The target was single-stranded DNA-binding protein.

Target sequence: MITLKGTVSHLKVLKLSNSPLVYFQLDNQHCLIAKHSLNFLADVENGMQVIVGGQFNSRNQFVAAKYAVLGKTRIMIDMENFQQSHSIS

Starting antibody Fv, numbered sequentially along each chain: VH: EVQLVQSGAEVKKPGESLKISCKGSGYDLTRSLAGWVRQMPGKGLEWMGDIFLLKSLTTYSEKFKVQVTISADKSISTAYLQWSSLKASDTAMYYCARRLFSAFDPSLHGYEYWGQGTLVTVSS VL: DIVMTQTPLSLSVTPGQPASISCRSSQSLLDSDGDNLLHWYLQKPGQSPQLLIYKASNRASGVPDRFSGSGSGTDFTLKISRVEAEDVGVYYCSQSLETPKTFGQGTKVEIK

Every structure and outcome described here was computed, and no affinity was measured.

The first mutant combined F to Y at position H:101, L to N at H:108 and S to Q at L:32 (H: and L: mark the heavy and light chains; target residues have no prefix). H:F101 had rested against L38, N39 and A42, H:L108 had no stable contact, and L:S32 had hydrogen-bonded to K35. Computed binding went down. The mutant could not be placed reliably on the target, so the cause remained unclear.

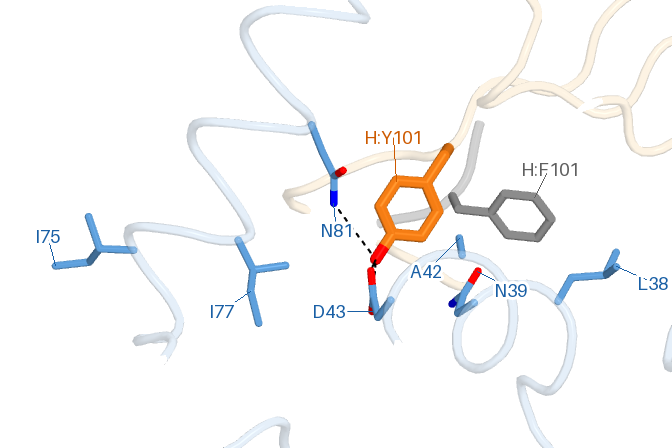
F to Y at H:101 near L38, N39 and A42, with the old side chain gray, the new one orange and target residues blue. Only one of the repeated predictions is pictured each time, with dashes for its possible hydrogen bonds; only those that persist from model to model count as bonds in the text.

D to Y at position L:33 replaced an aspartate that formed a salt bridge with K35 and a hydrogen bond with H36. The modelled interaction got weaker. No dependable pose emerged, but losing the negative charge opposite K35 was a plausible cause.

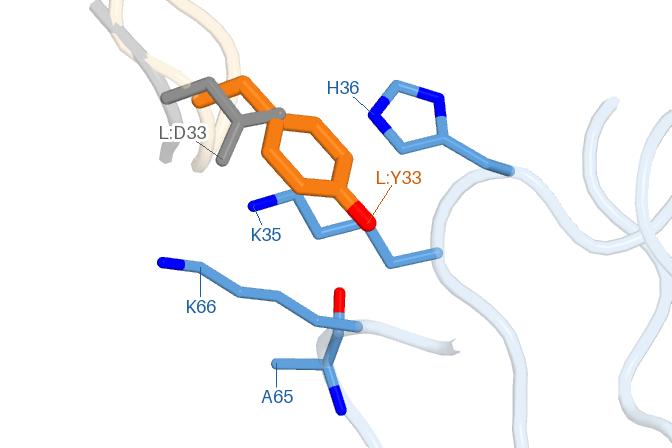
D to Y at L:33, laid onto the earlier pose beside K35 and H36.

H:P106 lay against H36 and N39 before the mutation P to D at position H:106. The modelled interface improved, and this mutant became the working design. The aspartate hydrogen-bonded to H36, which a proline side chain cannot do. The pose also shifted: H:R31 traded its bond to the A42 backbone for one to N39 and a salt bridge with D43, while H:L54 reached A42. The gain may have owed much to this rearrangement.

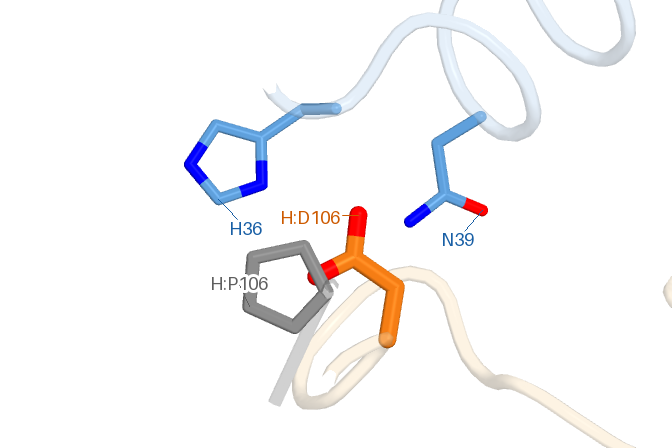
P to D at H:106 near H36 and N39, with the old binder laid onto the new pose.

Next, R to P at position H:31 removed the arginine that bonded to N39 and paired with D43 and D78, close to the like-charged R74. This was predicted to weaken binding greatly. No reliable pose was found; the salt bridges had probably been worth far more than any repulsion from R74 cost.

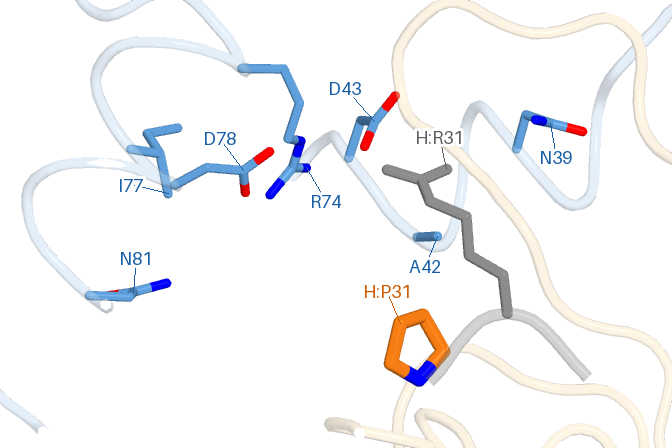
R to P at H:31 among N39, D43, R74 and D78.

L to S at position H:108 came with H to V at H:109. The leucine had no lasting contact, whereas the histidine hydrogen-bonded to N18. Computed binding went up, and both mutations were kept. H:S108 only grazed N18, and H:V109 had no steady partner. Elsewhere, the H:A103 backbone bonded to N39, and H:D106 switched its hydrogen bond from H36 to the L38 backbone, suggesting that the CDR-H3 loop had settled more favorably.

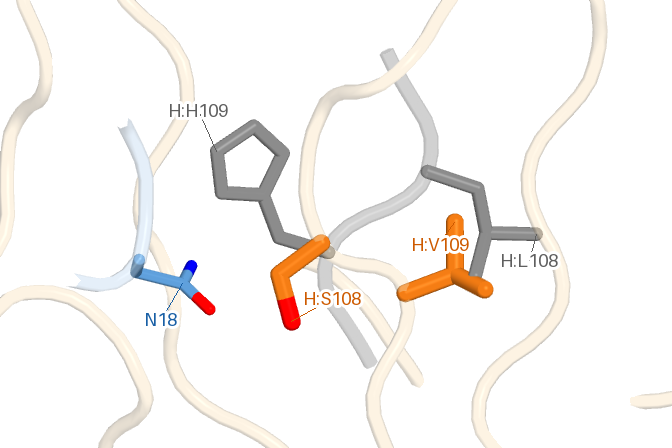
L to S at H:108 and H to V at H:109 beside N18.

With L to A at position H:54, a side chain touching A42 was shortened. The modelled interface deteriorated. Alanine made no stable contact, and H:L57 lost V13, so leucine's reach apparently helped seat CDR-H2.

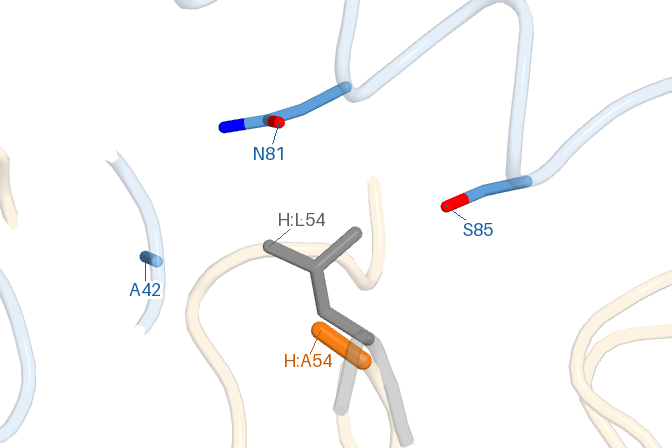
L to A at H:54 near A42, N81 and S85.

Its neighbor, which had no persistent target contact, was changed from L to P at position H:53. This mutant was expected to be a stronger binder and became the working design. Proline also stayed clear of the target, so contacts did not explain the gain. Its ring may have restrained the loop in a useful shape.

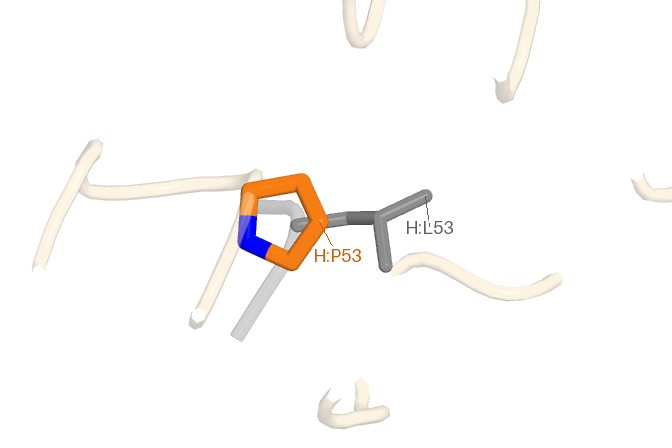
L to P at H:53, with no target residue close enough to draw.

S to G at position H:107 removed a side chain that merely brushed N18. The modelled interaction became weaker. Glycine had no steady contact, and although H:L57 regained L16, H:K55 lost A42, H:T59 lost L16 and H:D106 lost its bond to the L38 backbone. Added flexibility may have unsettled the loops in this background.

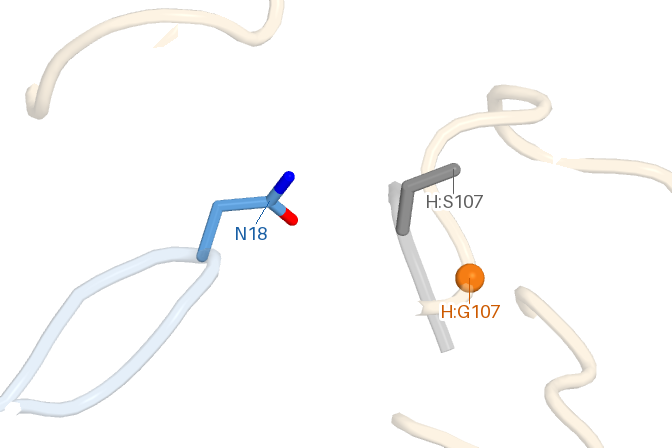
S to G at H:107 beside N18.

Another mutant paired T to V at position H:59 with S to Y at H:108. The threonine had touched L16, and the serine's backbone had bonded to N18. Computed binding fell. Valine still met L16, but tyrosine only leaned on N18, and H:R99 also lost its bond to that residue. The bulky ring may have disrupted these polar contacts, though its effect was not isolated.

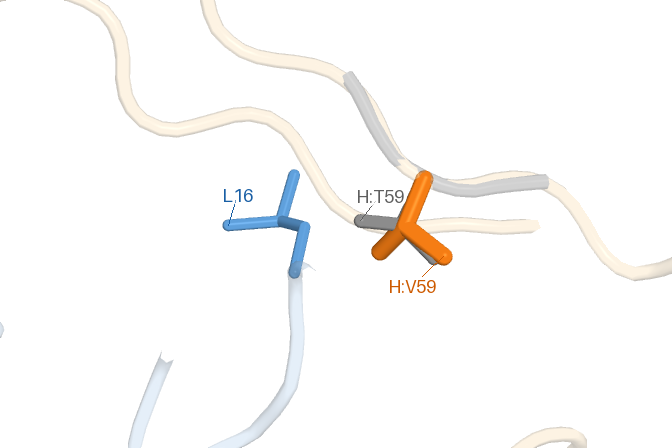
T to V at H:59 beside L16.

H:A103 touched R74 and bonded through its backbone to N39. Changing A to D at position H:103 was predicted to weaken binding. Aspartate preserved both contacts and added a salt bridge with R74, but it also sat near D78. That repulsion, with the cost of stripping water from a charge, probably outweighed the new pairing.

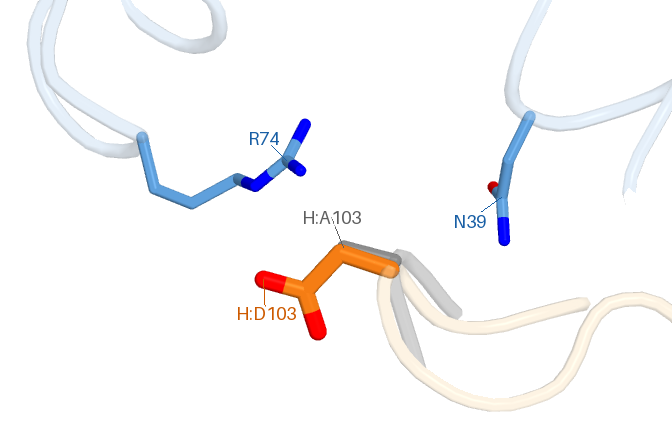
A to D at H:103 near N39 and R74.

R to L at position H:31 and K to I at H:55 removed two positive charges. The arginine had engaged N39, D43 and D78; the lysine had lain along L41 and A42, bonded to the L41 backbone and paired with E45. The modelled interface deteriorated sharply. No trustworthy pose remained, consistent with hydrophobic side chains being poor partners for these acidic residues.

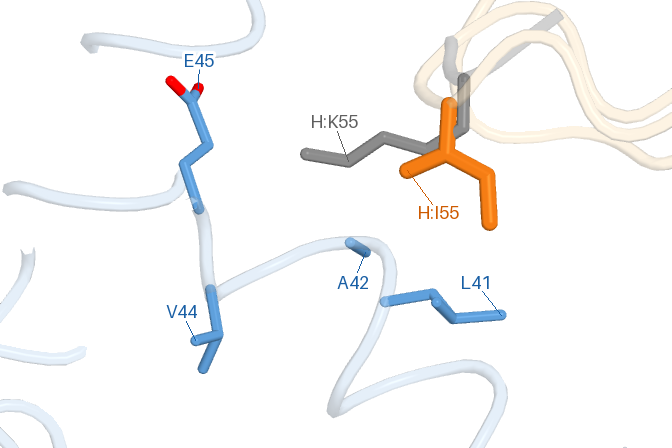
K to I at H:55, laid onto the earlier pose near L41, A42 and E45.

S to G at position H:107 was then combined with S to D at L:96 and K to Y at L:101. Both serines had only skimmed N18, and the lysine had no regular contact. The modelled interaction got stronger, and all three entered the working design. H:G107 had no steady partner, but L:D96 and L:Y101 both hydrogen-bonded to N18, while H:F52 and H:L57 picked up L16. Since the glycine alone had been unfavorable, the light-chain pair likely supplied the benefit.

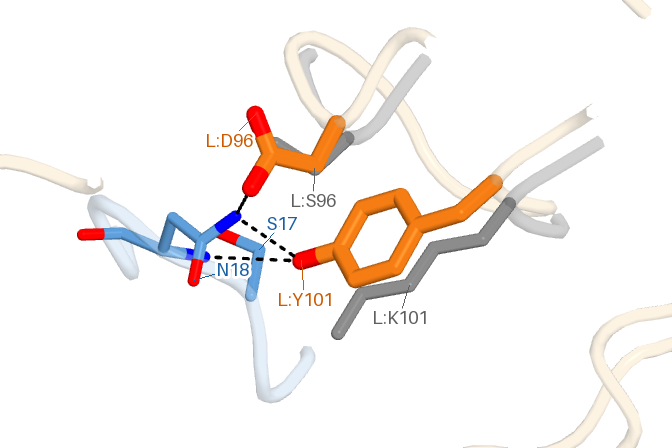
S to D at L:96 and K to Y at L:101 beside S17 and N18.

R to H at position H:99 and A to Y at H:103 altered residues that hydrogen-bonded to N18 and, through the backbone, to R74, respectively. The result was expected to be a weaker binder. Each new ring touched the same partner without the bond, and L:D96 and L:Y101 lost part of their bonding to N18. Packing seemed a poor substitute for these polar contacts.

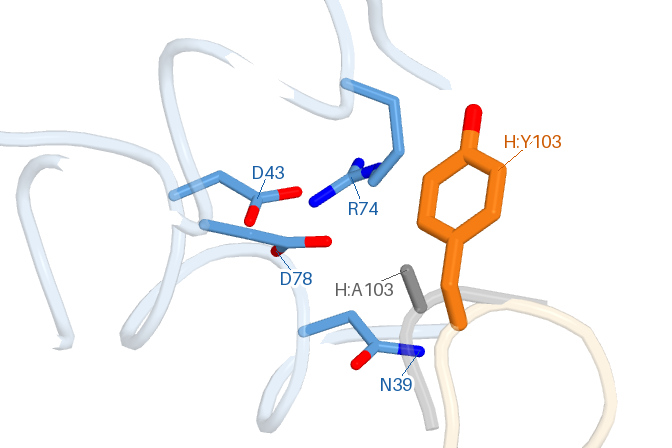
A to Y at H:103 near N39, D43, R74 and D78.

The next mutant carried K to L at position H:55, T to K at H:59 and R to I at H:99. The old residues had bonded to the L41 backbone, touched L16 and bonded to N18, respectively. Computed binding went down steeply. Without a credible pose, the cause was uncertain, but removing hydrogen-bond donors and placing a charge beside L16 could both have contributed.

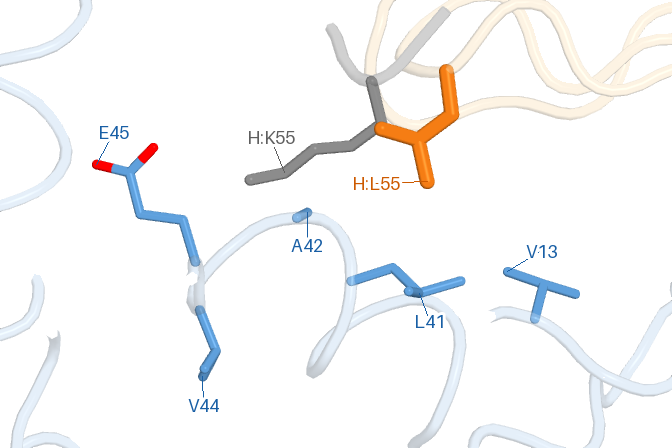
K to L at H:55 near L41, A42 and E45.

T to N at position H:30 accompanied F to L at H:52. The threonine had scarcely reached S85, while the phenylalanine spanned L16, L41 and A42. The modelled interaction got much weaker. H:N30 bonded to Q84, S85 and the N81 backbone, but H:L52 retained only L16, and H:K55 lost its bond to L41. The new polar contacts apparently could not replace the ring's coverage of this hydrophobic patch.

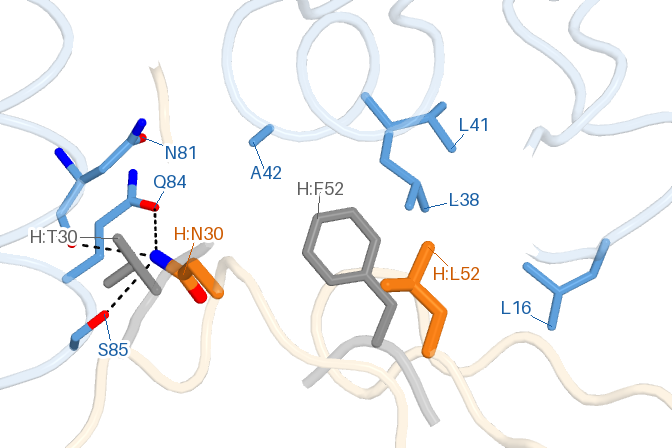
F to L at H:52 and T to N at H:30, with L16, L41, A42, N81, Q84 and S85.

T to N at position H:30 was also tried with F to D at H:101 and S to Y at H:108. Beforehand, the threonine grazed S85, the phenylalanine covered L38 and N39, and the serine touched N18. The modelled interface deteriorated markedly. In a shifted pose, H:D101 bonded to H36 and the backbone from S37 to N39, H:Y108 met N18 and S19, and H:N30 brushed L38 and A42. However, H:K55 left L41 and H:L57 left L16, so the shift may have sacrificed the hold of CDR-H2.

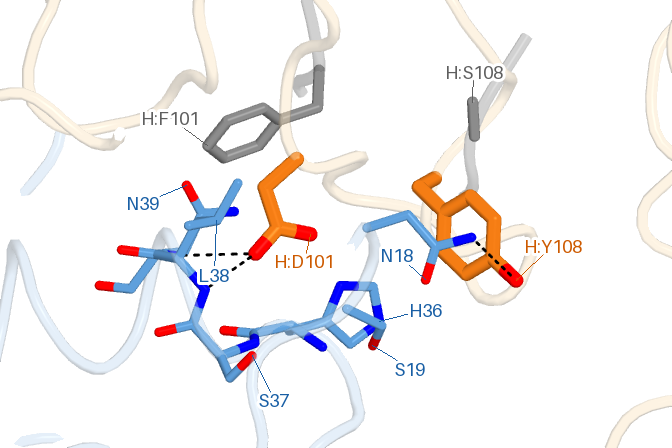
F to D at H:101 and S to Y at H:108, with N18, S19 and H36 through N39.

D to F at position L:33 replaced the salt-bridge partner of K35. This was predicted to weaken binding substantially. Phenylalanine lay against K35 without balancing its charge, and H:D106 lost its packing against N39. Together with the earlier tyrosine, this suggested that the position needed a negative charge.

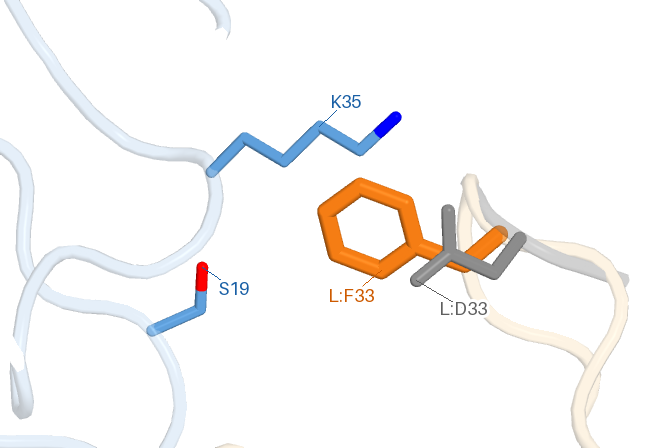
D to F at L:33 near S19 and K35.

L to A at position H:54 was joined by S to N at H:108 and D to S at L:96. The leucine had contacted A42 and N81, while the other two engaged N18. This mutant was expected to be a much weaker binder. H:N108 and L:S96 both bonded to N18, but H:A54 lost touch with the target, H:F52 and H:L57 lost L16, and H:D106 lost its bond to H36. Poorer CDR-H2 packing probably contributed, as with the alanine alone.

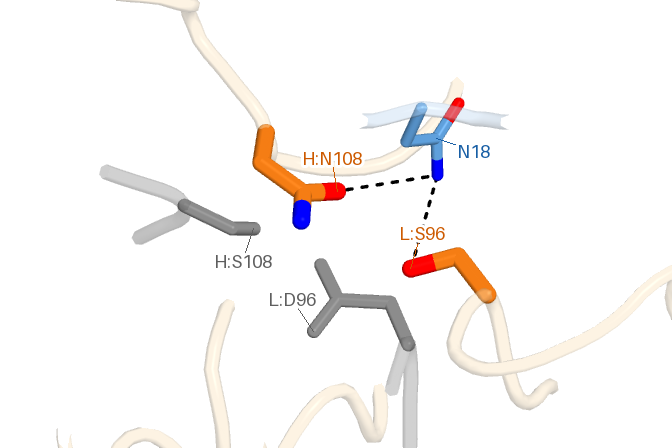
D to S at L:96 and S to N at H:108 beside N18.

The best design overall carried H:P53, H:D106, H:G107, H:S108, H:V109, L:D96 and L:Y101. Its interface was modelled with confidence, and it was expected to be a far stronger binder than the starting antibody.

Its sequence: VH: EVQLVQSGAEVKKPGESLKISCKGSGYDLTRSLAGWVRQMPGKGLEWMGDIFPLKSLTTYSEKFKVQVTISADKSISTAYLQWSSLKASDTAMYYCARRLFSAFDDGSVGYEYWGQGTLVTVSS VL: DIVMTQTPLSLSVTPGQPASISCRSSQSLLDSDGDNLLHWYLQKPGQSPQLLIYKASNRASGVPDRFSGSGSGTDFTLKISRVEAEDVGVYYCSQDLETPYTFGQGTKVEIK

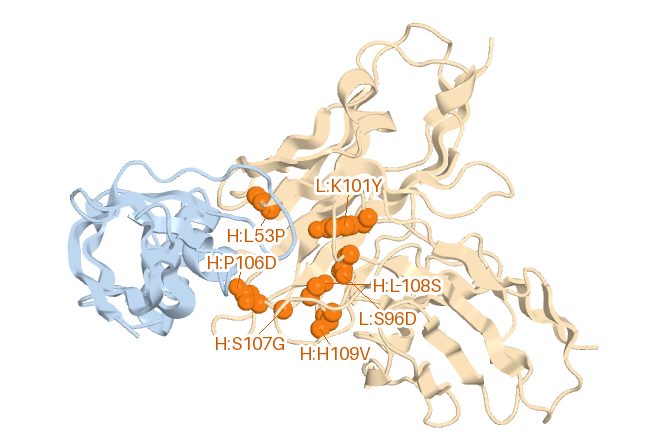
The whole final complex, with the target pale blue, the binder pale orange and side chains that differ from the start as orange spheres.

The predictions favored matched charges: arginine at H:31 facing D43 and D78, and aspartate at L:33 facing K35. They also favored substantial hydrophobic side chains, notably H:F52, H:L54 and H:L57, over V13, L16, L41 and A42. H:K55 bonded to the L41 backbone and H:F101 covered L38, although neither was mutated alone.

The polar sites favored hydrogen-bonding partners: aspartate at H:106 for H36 and the backbone of L38 and N39, and H:R99, L:D96 and L:Y101 around N18. Small residues were preferred at H:103 and H:108, and proline at H:53 helped without steadily touching the target.

The predictions argued against removing those charges, trimming the hydrophobic residues of CDR-H2, placing an acid near D78, or gaining hydrogen bonds at the expense of established hydrophobic packing.